# Antibody edits against a Pleurotus eryngii gag-domain protein

The site on this retrotransposon gag domain-containing protein from Pleurotus eryngii posed a mixed chemical problem. Its helices and loops placed hydrophobic side chains beside acids, amides and exposed backbone, so an antibody Fv had to cover greasy patches without leaving polar groups unpartnered.

Target sequence: MDWDTYKEQMRSIFLPVNSEYTTRMSILRMKQGSRPFIDYTLDVMGKNNLLARTDSFMNDDFIRNAIEAGMEADLAVECHRENTNSVVAFKAWMDEVKHLDEKR

Starting Fv: VH: QVQLVQSGAEMKKPGASVKVSCKASGYTFIFNNMHWVRQAPGQGLEWMGWIIPYTGGTNYAQKFQDWVTMTRDTSINTAYMELRLRSDDTAVYYCARLPTGESERQGNDWGQGTLVTVSS VL: DIQMTQSPSFLSASVGDRVTITCRASQGIKKYVAWYQQKPGKAPKLLIYAADNLQRGVPSRFGGSGSGTEFTLTISSLQPEDFATYYCQQYYRTPLTFGPGTKVEIK

Here is the predicted structure of the unmutated complex.
Amino acid sequence: MDWDTYKEQMRSIFLPVNSEYTTRMSILRMKQGSRPFIDYTLDVMGKNNLLARTDSFMNDDFIRNAIEAGMEADLAVECHRENTNSVVAFKAWMDEVKHLDEKR
Amino acid sequence: QVQLVQSGAEMKKPGASVKVSCKASGYTFIFNNMHWVRQAPGQGLEWMGWIIPYTGGTNYAQKFQDWVTMTRDTSINTAYMELRLRSDDTAVYYCARLPTGESERQGNDWGQGTLVTVSS
Amino acid sequence: DIQMTQSPSFLSASVGDRVTITCRASQGIKKYVAWYQQKPGKAPKLLIYAADNLQRGVPSRFGGSGSGTEFTLTISSLQPEDFATYYCQQYYRTPLTFGPGTKVEIK
């Protein structure tokens, strides 16, 4: 089963309107903590994909802002030093930050 | 239906400031960065910067760093671009949602544009 | 800053013609280019994103290709409503930058 099919099935079963609000608020509270950046971002994106067919779906701009707000502080410092913040394309940005996280 | 409705045309002198508004509707304002792009008469498009409505954070093109201030009011879904004007700042100023990825859900919406004319 | 150039600056064409516009970046931008159409007095309209993805609602006669530093917009059979100025725009890194435009006029 591919990820798009899985996401569609989960949406049809589990997302009444009240849970859209709850899911969005949980995304805003997420933190990287001690886990690798890639695991944190996959978790954030996975939760957002539960909203994919709703007006509550968060686009790349917002998801990036949420990830940056919750990323580990030492990683955020490294990102500023390496100027990854100038990368606009969302997937390219995630790949560069993932690389920096893996090196440290 | 997404709409970005900008304030009306302005005539100003060099040294004055202009504040252009952009009222958004039809999407979740705080989730989407708002860009400002200008176009001088007969010229191409020039990116000025963006604002993150959720945080108020900004990213300005270096050319505008000391001259522009972008703000927003989330209670009325409105973004603002304020520019301290010089004689070569005559242009149409647009607010816009621009591409950031590979997804079809990215924004593609532009305001109608605001002509700012600077004359001595 | 990443500079974008376009060729040609101007072209004259007839309805039904195949039109090709080229955009070049001063450094690699992977596939992160968008193409816009702009008519006089109007805001730009997105045609293509990520080099080759057609925006919803845009006719299939529009197509895009390229990666790295060279990108192409093609109109397979030009229609009366396609006479406009076309811009490429990179969105790989800030500052976002546009090409200077290609004006397509009626022959």
């Amino acid at each position: 089963m591919d990820w798009d099919t899985y996401k569609e099935q989960m949406r049809s079963i589990f997302l009444p309107v009240n849970s859209e609000y709850t899911t969005r608020m949980s995304i805003l509270r997420m933190k990287q903590g001690s886990r690798p950046f890639i695991d944190y971002t996959l978790d954030v994106m996975g939760k957002n994909n539960l909203l994919a067919r709703t007006d509550s779906f968060m686009n790349d701009d917002f998801i990036r802002n949420a990830i940056e707000a919750g990323m580990e502080a030492d990683l955020a410092v490294e990102c500023h030093r390496e100027n990854t913040n100038s990368v606009v394309a969302f997937k390219a940005w995630m790949d560069e930050v993932k690389h920096l996280d893996e090196k440290r | 239906q997404v709409q970005l409705v900008q304030s009306g045309a302005e005539m100003k002198k060099p040294g004055a400031s202009v504040k252009v508004s952009c009222k958004a509707s039809g999407y979740t304002f705080i989730f989407n960065n708002m860009h400002w792009v200008r176009q001088a008469p007969g010229q191409g498009l020039e990116w000025m910067g963006w604002i993150i409505p959720y945080t108020g954070g900004t990213n300005y093109a270096q050319k505008f760093q000391d001259w522009v201030t972008m703000t927003r009011d989330t209670s009325i879904n409105t973004a603002y671009m304020e520019l301290r004007l010089r004689s070569d700042d005559t242009a149409v100023y647009y607010c816009a949602r621009l591409p950031t990825g590979e997804s079809e859900r990215q924004g593609n919406d532009w305001g109608q544009g605001t002509l700012v004319t600077v004359s001595s | 800053d990443i500079q974008m150039t376009q060729s040609p600056s101007f072209l004259s064409a007839s309805v039904g013609d195949r039109v090709t516009i080229t955009c070049r970046a001063s450094q690699g931008i992977k596939k992160y280019v968008a193409w816009y159409q702009q008519k006089p007095g109007k805001a730009p309209k997105l045609l293509i994103y990520a080099a080759d993805n057609l925006q919803r609602g845009v006719p299939s006669r529009f197509g895009g290709s390229g990666s790295g530093t060279e990108f192409t917009l093609t109109i397979s059979s030009l229609q009366p409503e396609d006479f406009a100025t076309y811009y490429c725009q990179q969105y790989y890194r800030t500052p976002l930058t546009f090409g200077p435009g290609t004006k397509v006029e009626i022959k």

Numbering runs sequentially along each chain, not by an antibody convention. Residues labelled heavy or light belong to the antibody. All structures and binding effects were computed, and only experiments could confirm them.

## Variant 1

Heavy N32T, N33D and I52P with light Y92F were predicted to be tolerated, leaving the start as the running best. Heavy Thr32 kept the hydrogen bond to target Asn59. Heavy Asp33 kept its backbone bond to target Asp61, although it brought like charges together, and heavy Pro52, like isoleucine, only grazed target Asn65. Light Phe92 still lay against target Ala92 and paired backbones with Val88, neither of which requires a hydroxyl.

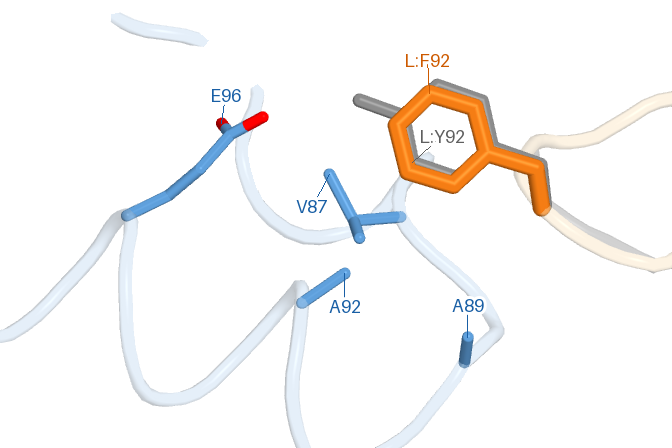
Light Y92F near target Val87, Ala89, Ala92 and Glu96, with the old side chain gray, the new one orange and target residues blue. Only one of the repeated predictions is pictured each time, with dashes for its possible hydrogen bonds; the discussion ignores those that don't recur across predictions.

## Variant 2

For heavy R105V with light R93N and T94Y, the predicted effect was severely damaging. Heavy Arg105 had bonded to the backbone of target Ala52 and rested on Phe57. Light Arg93 had formed a salt bridge with target Glu96, while light Thr94 paired backbones with target Ser86. The variant could not be placed reliably on the target, so no new contacts were available to explain the loss.

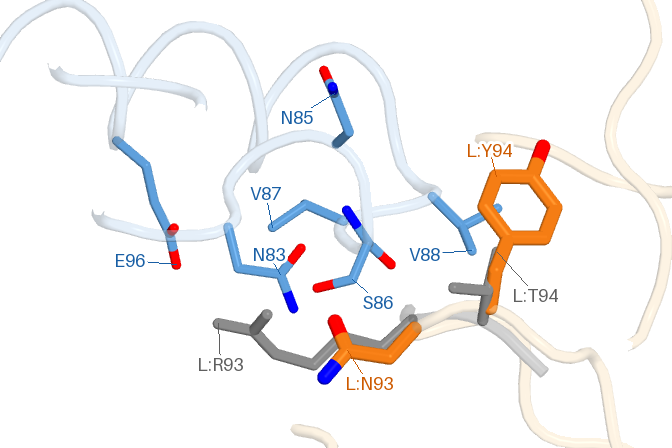
Light R93N and T94Y near target Ser86, Val87, Val88 and Glu96.

## Variant 3

Heavy N33Y, I52G and G101R were also predicted to be strongly damaging. Heavy Tyr33 retained the contacts with target Asp61, heavy Gly52 lost a faint touch on target Asn65, and heavy Arg101 gained a salt bridge to target Asp60 and packing against Phe90. These contacts did not explain the decline. Larger side chains or altered loop flexibility may have carried a cost.

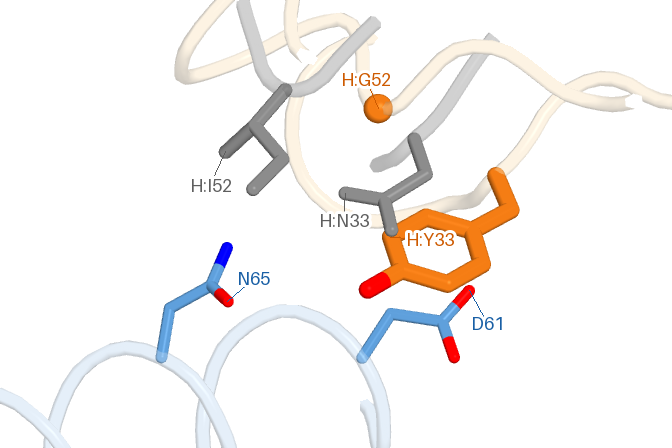
Heavy N33Y and I52G beside target Asp61 and Asn65.

## Variant 4

Combining heavy F31H, Y54N and E102H with light Y32I was predicted to be highly damaging. Heavy His31 lost phenylalanine's packing on target Arg24 and Met58 but gained a backbone bond to Asn59. It still met target Phe62, as did heavy Asn54. Heavy His102 lost a marginal contact with target Lys91, and light Ile32 reached target Ala89 but no longer Ala92. Thinner aromatic coverage across both chains was a possible cause.

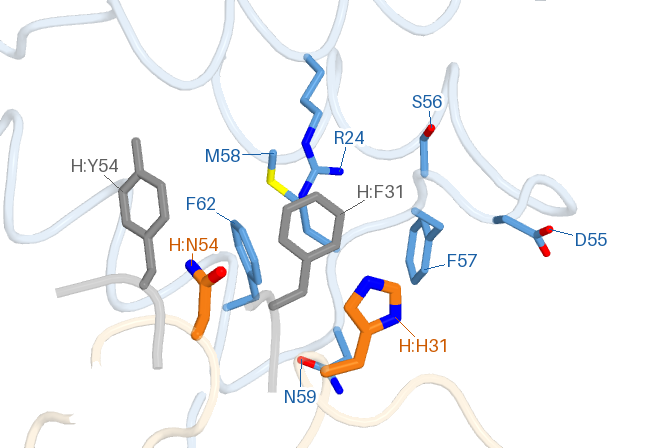
Heavy F31H and Y54N near target Arg24, Met58, Asn59 and Phe62.

## Variant 5

Heavy N32Q and R105I with light R93Y were predicted to be tolerated, and the running best stayed. Heavy Gln32 preserved the bond to target Asn59. Heavy Ile105 made no lasting contact, while light Tyr93 retained only packing on target Val87. New packing by heavy Ile30 on target Phe62 and heavy Phe31 on target Phe57 may have compensated. Both arginines appeared replaceable, which cast suspicion on light Tyr94 in variant 2 without isolating it.

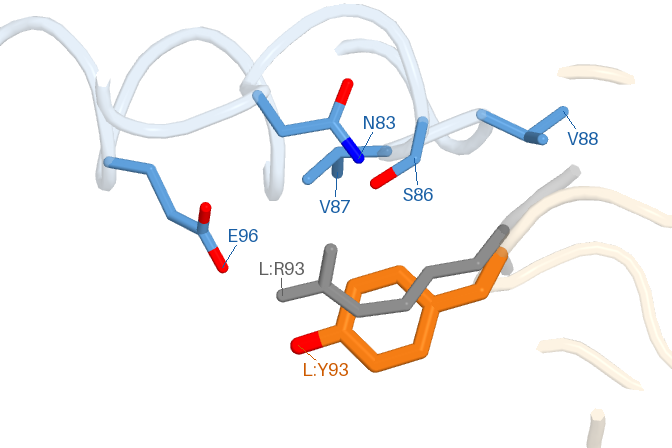
Light R93Y near target Ser86, Val87 and Glu96.

## Variant 6

With heavy Y54F and N108D and light Y91L and T94K, the prediction was essentially unchanged. Heavy Phe54 still packed against target Phe62, and heavy position 108 remained out of contact. Light Leu91 and Lys94 preserved backbone pairing with target Ala89 and Ser86, respectively. Such bonds can survive a side-chain swap provided the loop holds its shape.

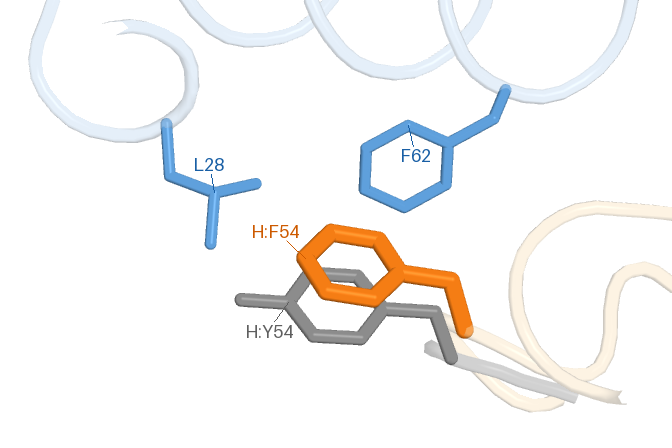
Heavy Y54F beside target Leu28 and Phe62.

## Variant 7

Heavy G57K alone was predicted to be tolerated and was not carried forward here. Neither glycine nor lysine at this CDR-H2 position engaged the target steadily, so the added charge probably had little to act on.

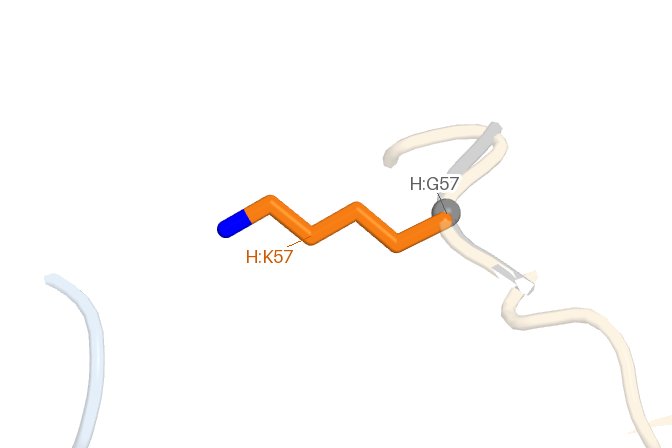
Heavy G57K, with no target residue close enough to draw.

## Variant 8

Heavy N32M and R105G with light R93T came out neutral in the prediction. Heavy Met32 exchanged a hydrogen bond to target Asn59 for packing, and heavy Gly105 lost contact. Light Thr93 stayed against target Ser86 and Val87 without the Glu96 salt bridge. Heavy Phe31 again picked up target Phe57, perhaps covering for the missing arginine.

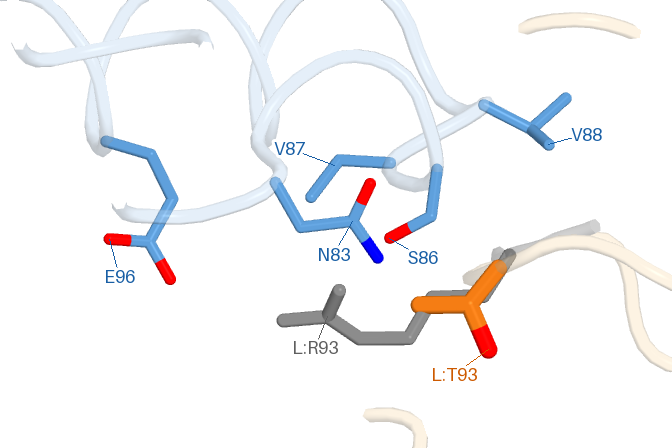
Light R93T near target Ser86, Val87 and Glu96.

## Variant 9

Heavy F31I with light Y92W, R93K and T94D was predicted to be tolerated, without displacing the start. Heavy Ile31 gave up aromatic packing but bonded through its backbone to target Asn59 and Phe62. Light Trp92 added packing on target Val87, light Lys93 did not retain the Glu96 salt bridge, and light Asp94 lost packing on target Val88. CDR-L3 backbone pairing persisted, possibly buffering these exchanges.

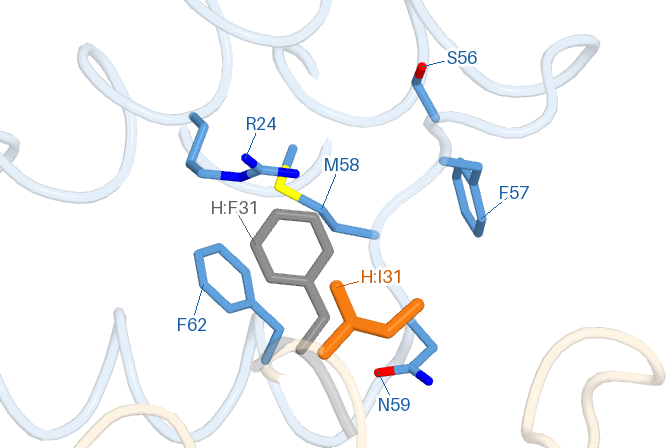
Heavy F31I near target Arg24, Met58, Asn59 and Phe62.

## Variant 10

Little predicted change followed heavy F31S and I52L with light Y91H and Y92I. Heavy Ser31 made a backbone bond to target Asn59 but left Arg24 and Met58, while heavy Leu52 packed against target Asn65. Light His91 lost its backbone bond to target Ala89, but light Ile92 now paired with both Val88 and Ala89. This handover may have offset reduced light-chain packing elsewhere.

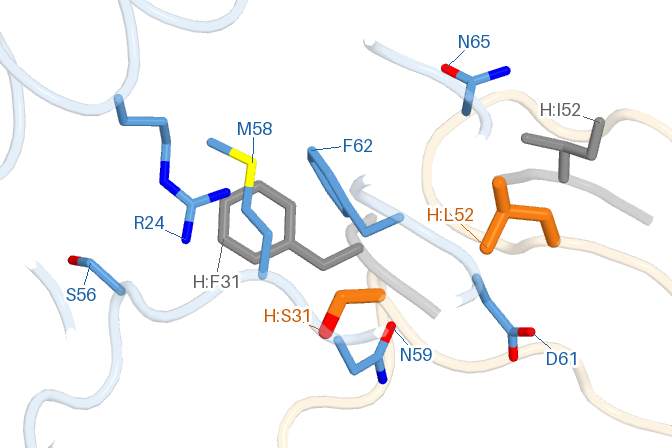
Heavy F31S and I52L near target Asn59, Phe62 and Asn65.

## Variant 11

Heavy N33D with light Y91S and Y92N was predicted to be severely damaging. Heavy Asp33 again sat close to target Asp61, this time without the backbone bond. Light Ser91 lost backbone pairing with target Ala89, and light Asn92 neither took it over nor packed on target Ala92. Heavy Thr100 also lost its backbone bond to target Phe90. Since Asp33 had been tolerated in variant 1, the weakened hold on target Ala89 through Ala92 was a plausible cause.

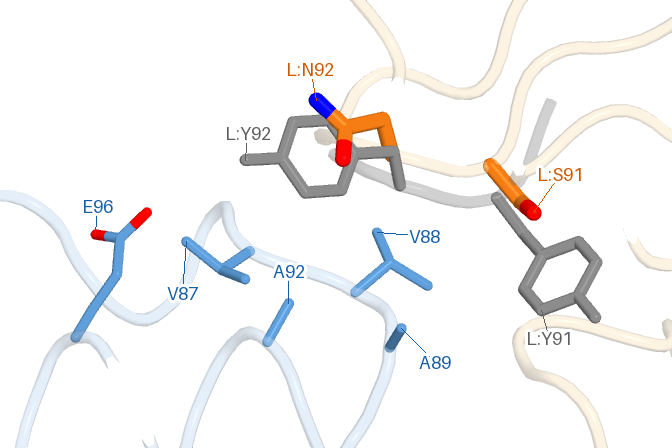
Light Y91S and Y92N near target Val88, Ala89 and Ala92.

## Variant 12

Heavy T28I, N32R and Q106E were predicted to be advantageous, and all three entered the running best. Heavy Arg32 traded the hydrogen bond to target Asn59 for packing and formed a salt bridge with Asp61, a natural partner for its positive charge. Heavy Glu106, unlike glutamine, reached target Asn59 and Asp60, bonding to the latter's backbone despite their like charges. Heavy Ile28, like threonine, merely brushed target Asp55. The new polar contacts probably helped, though no edit was isolated.

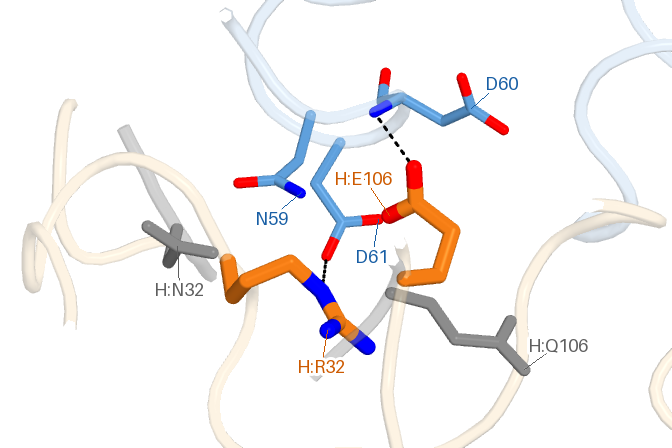
Heavy N32R and Q106E beside target Asn59, Asp60 and Asp61.

## Variant 13

On that background, heavy F31S, I52Y, G57K and E102D gave an advantageous prediction and were all carried forward. Heavy Ser31 surrendered packing on target Phe57 and Met58 but hydrogen-bonded to Asn59 and paired backbones with Phe62. Heavy Tyr52 packed on target Asn65, heavy Asp102 formed a salt bridge with target Lys91, and heavy Lys57 remained out of contact. Heavy Tyr54 shifted from target Phe62 to Leu28. Serine had been part of a neutral variant earlier, so any benefit from it probably depended on its neighbours.

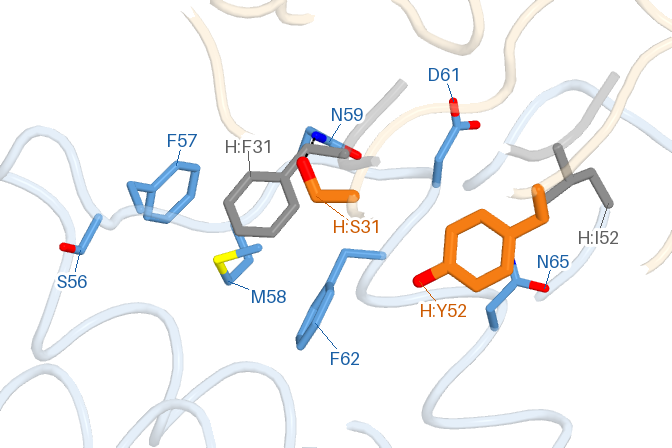
Heavy F31S and I52Y near target Phe57, Met58, Asn59, Phe62 and Asn65.

## Variant 14

Heavy N33K alone was predicted to be damaging and was dropped. Lysine kept the backbone bond to target Asp61 but lost asparagine's side-chain bond and placed positive charge near target Arg64. Heavy Ser31 also lost target Phe62, and heavy Trp50 lost target Val88. A long cation apparently fitted poorly here, even beside an acid.

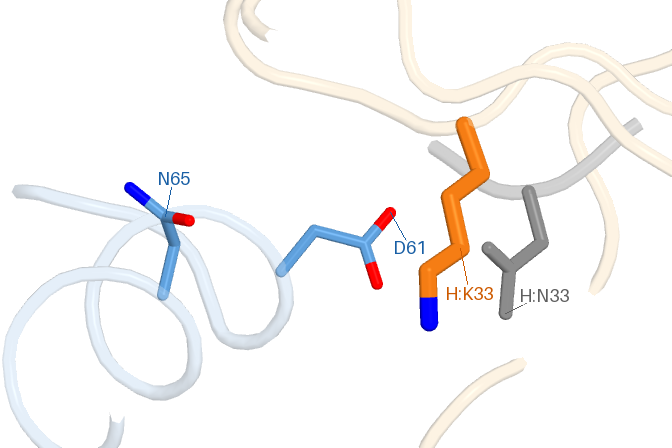
Heavy N33K beside target Asp61 and Asn65.

## Variant 15

The single edit heavy P99R was predicted to be advantageous and joined the running best. Neither residue made steady contact with the target. Nearby, heavy Thr100 gained packing on target Val88, while heavy Ser31 rearranged its contacts with target Asn59 and heavy Asn33 lost its side-chain bond to target Asp61. The benefit was probably indirect, perhaps because removing proline let CDR-H3 settle differently.

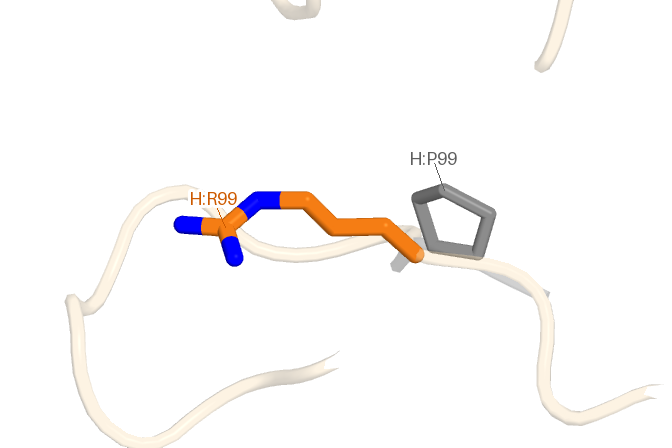
Heavy P99R, with no target residue close enough to draw.

## The overall best design

Variant 15 was the best design, with a confidently modelled interface and a large predicted advantage over the start. It carried heavy T28I, F31S, N32R, I52Y, G57K, P99R, E102D and Q106E, with the light chain unchanged.

Final Fv: VH: QVQLVQSGAEMKKPGASVKVSCKASGYIFISRNMHWVRQAPGQGLEWMGWIYPYTGKTNYAQKFQDWVTMTRDTSINTAYMELRLRSDDTAVYYCARLRTGDSEREGNDWGQGTLVTVSS VL: DIQMTQSPSFLSASVGDRVTITCRASQGIKKYVAWYQQKPGKAPKLLIYAADNLQRGVPSRFGGSGSGTEFTLTISSLQPEDFATYYCQQYYRTPLTFGPGTKVEIK

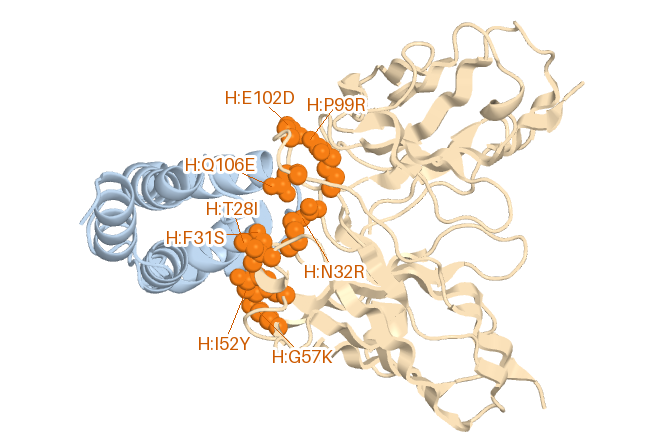
The final complex, with the target pale blue, the antibody pale orange and side chains that differ from the start as orange spheres.

## What the predictions favored

Around target Asn59 to Asp61, the predictions favored polar partners: a small hydrogen-bonding serine at heavy 31, arginine at heavy 32, compact asparagine at heavy 33 and glutamate at heavy 106. Hydrophobic and aromatic groups flanked them, with heavy Ile28 on target Met58, heavy Tyr52 on target Phe62 and Asn65, and heavy Tyr54 on target Leu28. Most of these arrived in combinations, whereas the advantage of arginine over proline at heavy 99 was shown alone.

Along target Ser86 to Phe90, the predictions favored intact backbone pairing by light 91, 92 and 94 and heavy 100. Heavy Trp50 and light Leu96 covered target Val88, while light Tyr32 and a sizeable hydrophobic residue at light 92 covered target Ala92. The arginines at heavy 105 and light 93 made contacts but could be exchanged.

The clearest choice to avoid was lysine at heavy 33. Small polar residues at both light 91 and 92, tyrosine at light 94 or heavy 33, and removing several aromatic side chains at once were also suspect, though only as parts of damaging combinations.